# Edits to a minibinder against a DUF1059 domain-containing protein

The target was a DUF1059 domain-containing protein, of which the sequence below may be a single domain. Its binding site was mostly helical, with nonpolar side chains lying among polar and charged ones.

Target sequence: MPTMACIDCGDVVFEADTWQAMLVKMMPHYLEAHHDVIAGDTELPREEWMARFMDAYRAAEEHQSKAV

Starting binder, 78 residues: NNNNHFNKKEIRKIIRIYTIAMKVVMQLIKDGKTIRQVIRIARRTVKRAARRLGASKRVARWVFDHVEEIIHYMFAYP

Structure prediction before any mutation:
Amino acid sequence: MPTMACIDCGDVVFEADTWQAMLVKMMPHYLEAHHDVIAGDTELPREEWMARFMDAYRAAEEHQSKAV
Amino acid sequence: NNNNHFNKKEIRKIIRIYTIAMKVVMQLIKDGKTIRQVIRIARRTVKRAARRLGASKRVARWVFDHVEEIIHYMFAYP
């Protein structure tokens, strides 16, 4: 099961079998710790954040499959 | 200017509404529903959950806007 840390702080680690499930799992952490990111009050466009998230998930997926 | 700030009680309600709505969204996508069907049902789900939890209209609208954004991404990515 892919495991990745929060891409904005690195303090919390999540596990999920799909990127969709991973995104859903991260949302409570963002609502509590990264309200500005989820609210769009940062300088980073949402599309760029999504690209960073997808890249991190893909890396986690690849790393996990090699660890089998 | 402060429209996007929520207190701790509001954040807890947002989390609960998000969780309820995204469980429904994930199942609807699995069921092969169209993006329009998923958005319509998600809107209703957020509205009902917000009412049940005593969340304000501002909270409900904020949650739905972000749920809708996530739905668009889920249909755009494989």

At the start, the binder's first helix lay against target residues including Val24, Met27 and Leu31, while its third helix and terminal loop reached target Trp19, Ile38, Arg46 and Met50. All structures and outcomes here were computed by a predictive model, not measured, and real binding may differ. Each variant was made from the best binder so far, called the working design, and compared with it.

1. Changing binder proline 78 to tryptophan was predicted to weaken binding. The proline, last in the terminal loop, had made a backbone hydrogen bond to target Trp19. Tryptophan only grazed target Trp19 and Gln20, and binder Ile15 lost contact with target Glu32. The larger ring apparently found no packing to make up for the bond.

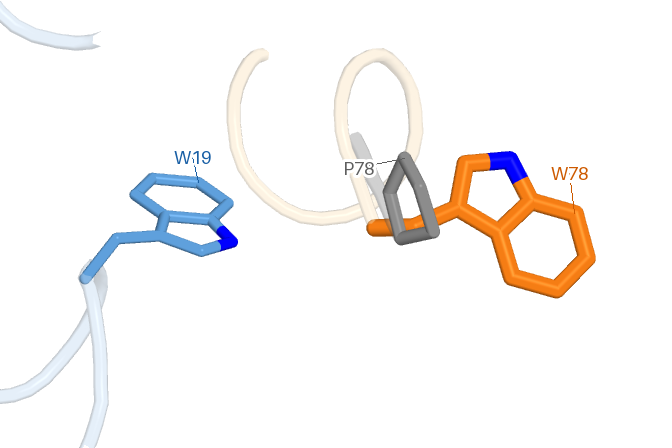
Binder proline 78 to tryptophan, with the old side chain in gray, the new one in orange and target Trp19 in blue. The close-ups each come from a single predicted structure, whose polar contacts are dashed; the discussion ignores those that don't recur across predictions.

2. With binder methionine 74 changed to asparagine and proline 78 to leucine, predicted binding was much weaker. Met74, in the third helix, had rested against target Trp19 and Gln20. The variant could not be placed reliably on the target, so its contacts were unknown. Disturbing both the packing and the hydrogen bonding at target Trp19 may have been responsible, though the edits were not separated.

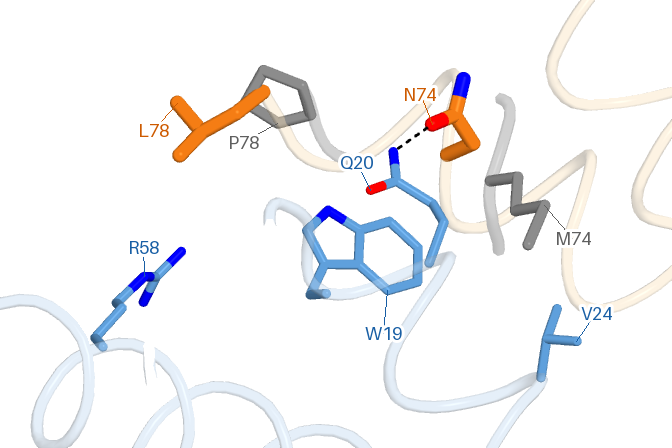
Binder methionine 74 to asparagine and proline 78 to leucine, with target Trp19, Gln20, Val24 and Arg58.

3. The edit of binder tyrosine 18 to arginine was computed to be highly unfavorable. This first-helix tyrosine had lain against target Met27, and no dependable arrangement of the complex emerged with arginine. A charged group was probably hard to accommodate on such a nonpolar surface.

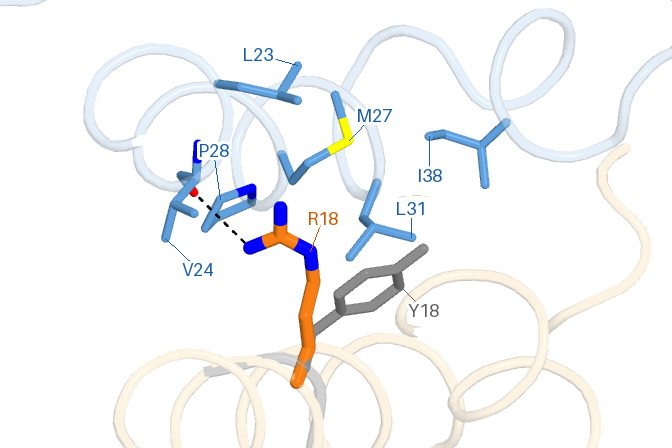
Binder tyrosine 18 to arginine, with target Leu23, Val24, Met27, Pro28, Leu31 and Ile38.

4. Two binder edits, isoleucine 14 to leucine and tyrosine 73 to leucine, together weakened predicted binding. In the binder's first helix, position 14 and nearby Ile11 both lost their packing against target Leu31. In its third helix, Leu73 still met target Met50 but no longer reached target Arg46. Either loss could have contributed.

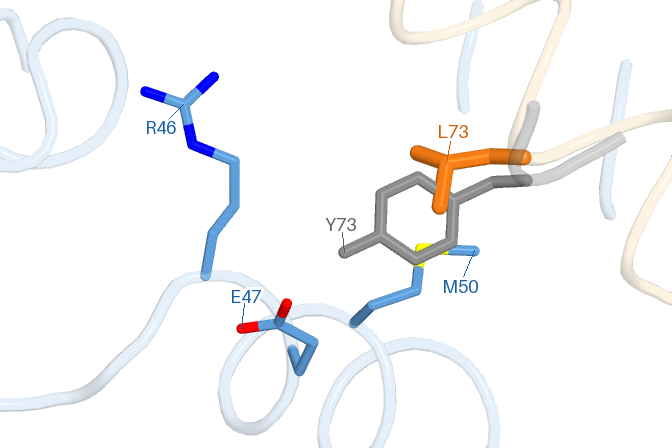
Binder tyrosine 73 to leucine, with target Arg46, Glu47 and Met50.

5. Predicted binding was weaker after binder isoleucine 15 was changed to proline. Isoleucine had spanned target Pro28, Leu31 and Glu32, whereas proline met only Leu31, with which binder Ile11 lost contact. Proline is shorter and lacks a backbone amide hydrogen, so it may have strained the first helix as well as covering less surface.

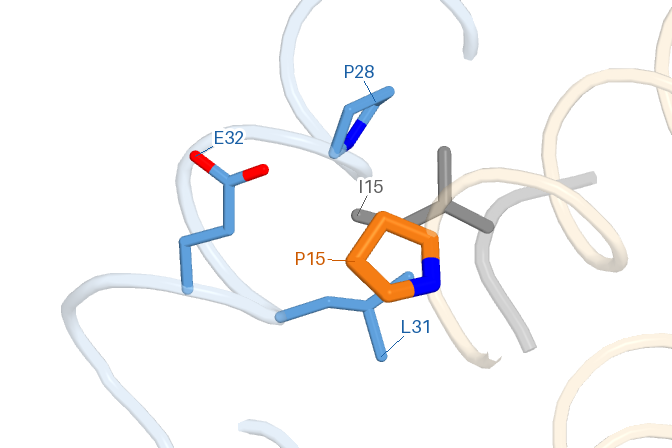
Binder isoleucine 15 to proline, with target Pro28, Leu31 and Glu32.

6. Changing binder glutamate 69 to tryptophan was predicted to strengthen binding, and this variant became the working design. The third-helix glutamate had formed a salt bridge with target Arg46. Tryptophan instead lay against target Arg46, Glu47 and Met50 and hydrogen-bonded to Glu47. Target Arg46 gained a salt bridge with binder Asp65 and a hydrogen bond with binder His66, and the backbone of binder Tyr77 bonded to target Trp19. Binder Ile11, Ile15 and Tyr73 lost some packing, but the broad indole ring and the replacement salt bridge seemed to outweigh that.

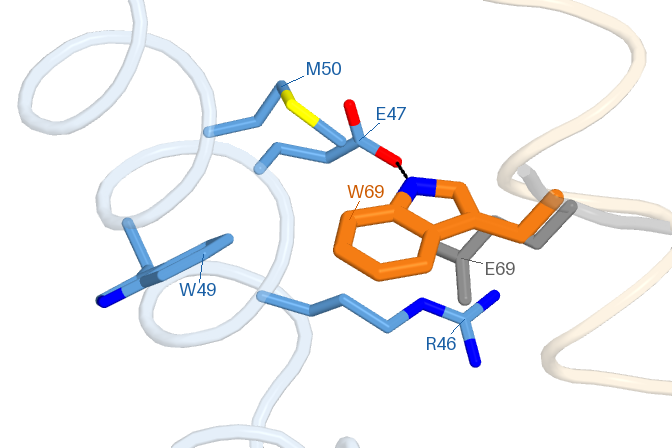
Binder glutamate 69 to tryptophan, with target Arg46, Glu47, Trp49 and Met50.

7. Editing binder proline 78 to lysine made predicted binding much weaker. Proline by now only brushed target Gln20, and lysine made similarly faint contact with target Trp19. However, neighboring binder Tyr77 lost its backbone hydrogen bonds to both residues, and binder His66 lost its bond to target Arg46. Proline's rigidity may have been holding the terminal loop in position.

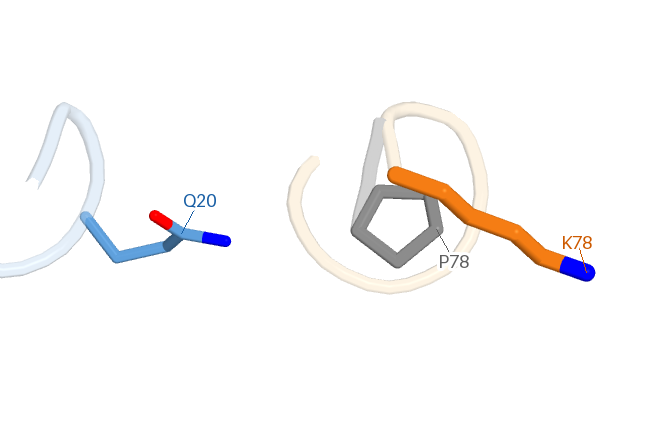
Binder proline 78 to lysine, with target Gln20.

8. The combination of binder histidine 66 to isoleucine and methionine 74 to serine was computed to be unfavorable. In the third helix, Ile66 packed against target Ile38, replacing hydrogen bonds to that residue's backbone and to target Arg46. The small, polar Ser74 scarcely reached target Trp19 and Gln20. Binder Ile15, Tyr18 and Trp69 gained packing, so losing the methionine was a plausible cause, although neither edit was tested alone.

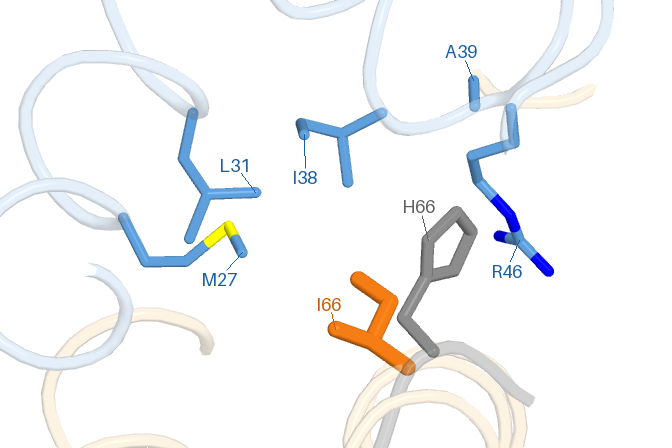
Binder histidine 66 to isoleucine, with target Met27, Leu31, Ile38, Ala39 and Arg46.

9. Changing binder methionine 22 to glutamate and tyrosine 73 to phenylalanine was predicted to weaken binding greatly. Met22, in the first helix, had covered target Val24, while Tyr73 had touched target Glu47 and Met50 and hydrogen-bonded to Glu47. The variant's placement was too uncertain to assign contacts. A charge beside the valine, removal of the tyrosine hydroxyl, or both might explain the result.

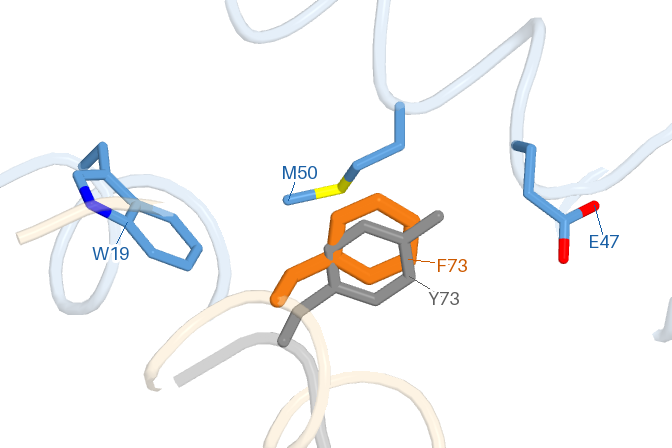
Binder tyrosine 73 to phenylalanine, with target Trp19, Glu47 and Met50.

10. The edit of binder methionine 26 to arginine left predicted binding about the same and was not kept. This first-helix methionine had leaned on target Gln20 and Val24. Arginine skimmed those residues and target Thr18 and Ala21, while binder His66 lost its bond to target Arg46. The partly polar surroundings may have made a charge tolerable.

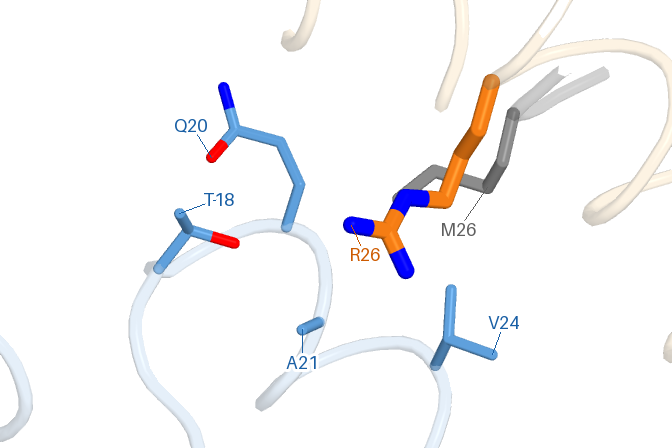
Binder methionine 26 to arginine, with target Thr18, Gln20, Ala21 and Val24.

11. With binder tyrosine 18 and tryptophan 62 both changed to phenylalanine, predicted binding was stronger, and both edits entered the working design. Each position kept its target partners: Met27 and Leu31 for Phe18, and Leu31, His35 and Ala39 for third-helix Phe62. Binder Ile11, Ile15 and Trp69 gained contact with target Glu32, Pro28 and Trp49, respectively, though binder His66 lost its bond to target Arg46. Smaller, less polar rings may have let the helices settle better, but neither edit could be credited alone.

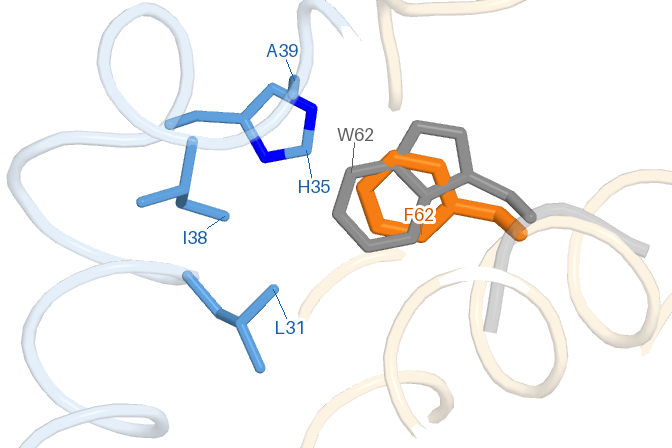
Binder tryptophan 62 to phenylalanine, with target Leu31, His35, Ile38 and Ala39.

12. Changing binder asparagine 4 to histidine was computed to be roughly neutral, so asparagine stayed. This residue in the opening loop kept its backbone hydrogen bond to target His35 and traded contact with target Ala39 for packing and a hydrogen bond with target Asp41. The new bond, probably competing with water, seemed to add little.

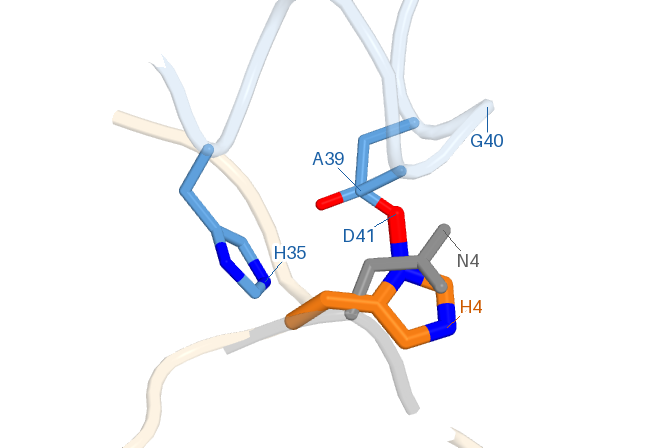
Binder asparagine 4 to histidine, with target His35, Ala39, Gly40 and Asp41.

13. Editing binder methionine 74 to phenylalanine weakened predicted binding. Methionine had rested on target Gln20, and the ring additionally reached target Trp19, Leu23 and Val24. Yet binder Trp69 and Tyr73 lost their hydrogen bonds to target Glu47, and Trp69 parted from target Trp49. The rigid ring may have gained its contacts by displacing the third helix.

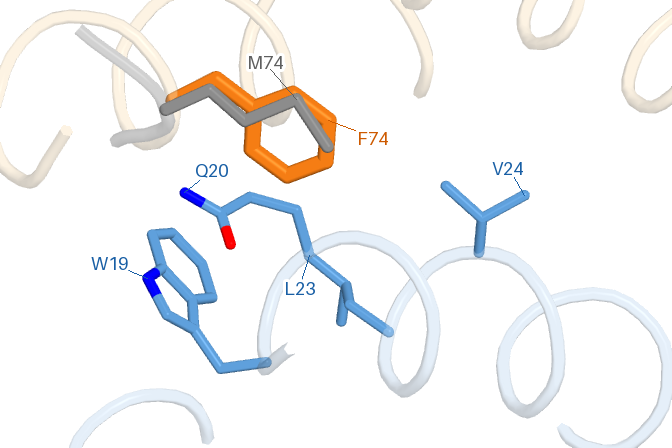
Binder methionine 74 to phenylalanine, with target Trp19, Gln20, Leu23 and Val24.

14. The edit of binder histidine 66 to leucine was computed to be favorable and was carried forward. Histidine had touched target Ile38 and Ala39 and hydrogen-bonded to the Ile38 backbone. Leucine nestled against target Met27 and Ile38, and binder Phe18 gained contact with target Val24. Nonpolar packing here apparently outweighed the loss of both the histidine's bond and that between binder Tyr73 and target Glu47.

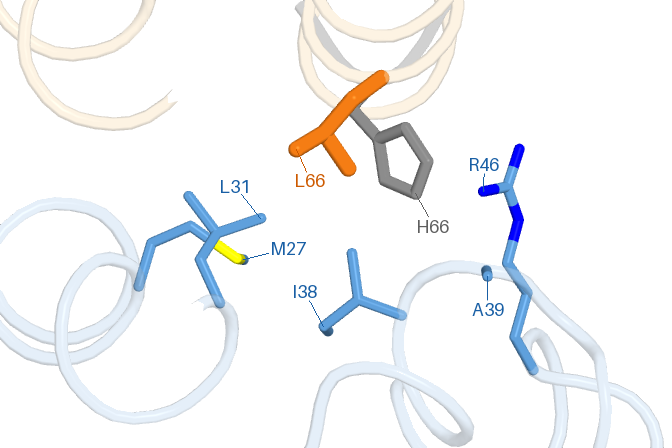
Binder histidine 66 to leucine, with target Met27, Leu31, Ile38, Ala39 and Arg46.

15. Changing binder isoleucine 70 to leucine was predicted to weaken binding. Both side chains reached from the third helix to target Leu23, so the contacts did not explain the difference.

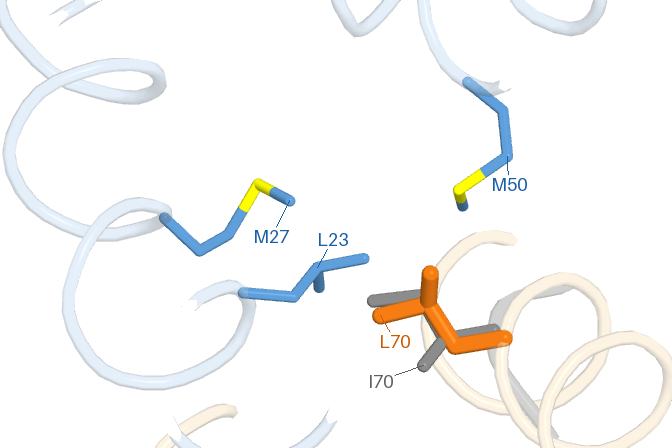
Binder isoleucine 70 to leucine, with target Leu23, Met27 and Met50.

16. Two binder edits, phenylalanine 6 to valine and phenylalanine 18 to leucine, made predicted binding much weaker. Phe6, in the opening loop, had lain against target His35, while valine found no lasting partner. Leu18 retained target Met27 but lost Val24. Hydrogen bonds from binder Trp69 to target Glu47 and from the binder Tyr77 backbone to target Gln20 also disappeared. One or both rings probably helped seat the whole binder.

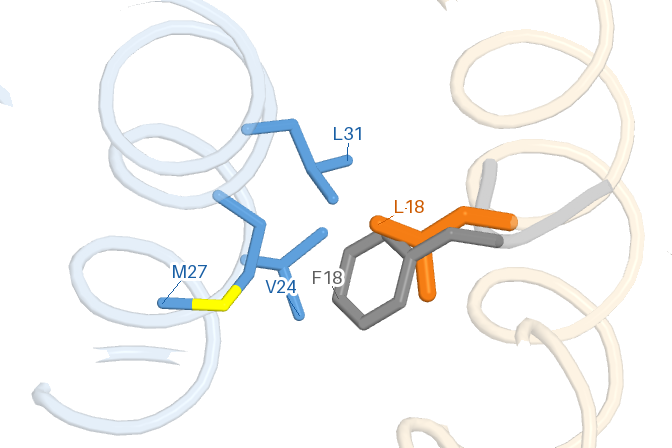
Binder phenylalanine 18 to leucine, with target Val24, Met27 and Leu31.

The best design overall was variant 14, which combined tyrosine 18 to phenylalanine, tryptophan 62 to phenylalanine, histidine 66 to leucine and glutamate 69 to tryptophan. Its predicted binding was much stronger than that of the starting binder, and its interface was modelled with confidence.

Final binder: NNNNHFNKKEIRKIIRIFTIAMKVVMQLIKDGKTIRQVIRIARRTVKRAARRLGASKRVARFVFDLVEWIIHYMFAYP

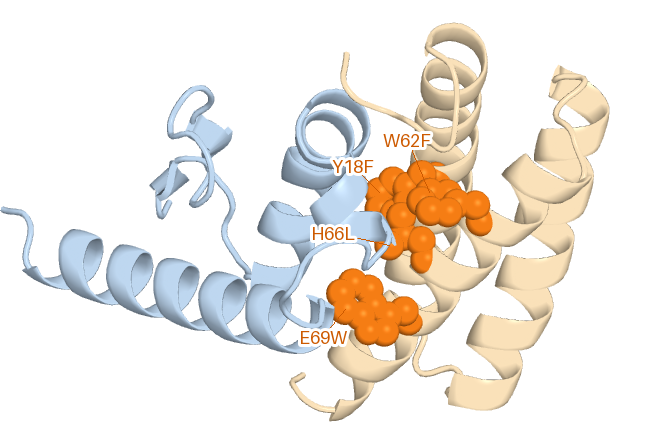
The final complex, with the target in pale blue, the binder in pale orange and side chains that differ from the start as orange spheres.

The predictions favored nonpolar cover for target Val24, Met27, Pro28, Leu31 and Ile38, supplied by binder Ile14, Ile15, Phe18, Met22, Phe62 and Leu66. They also favored tryptophan at binder position 69, able to lie across target Arg46 and Met50 while hydrogen-bonding to Glu47, and isoleucine over leucine at binder position 70. Near target Trp19 and Gln20, the preferred binder had a flexible Met74 and a terminal Pro78, with the Tyr77 backbone making the hydrogen bonds.

Single binder edits that the predictions disfavored were arginine at 18, proline at 15, phenylalanine at 74, and tryptophan or lysine at 78. Paired edits argued less directly against small polar residues at 74, a charge at 22, replacing Ile14 or Tyr73, and removing the rings at 6 and 18. Binder positions 4 and 26 tolerated the substitutions tried. Extra contacts at one position did not ensure stronger predicted binding when interactions elsewhere were lost.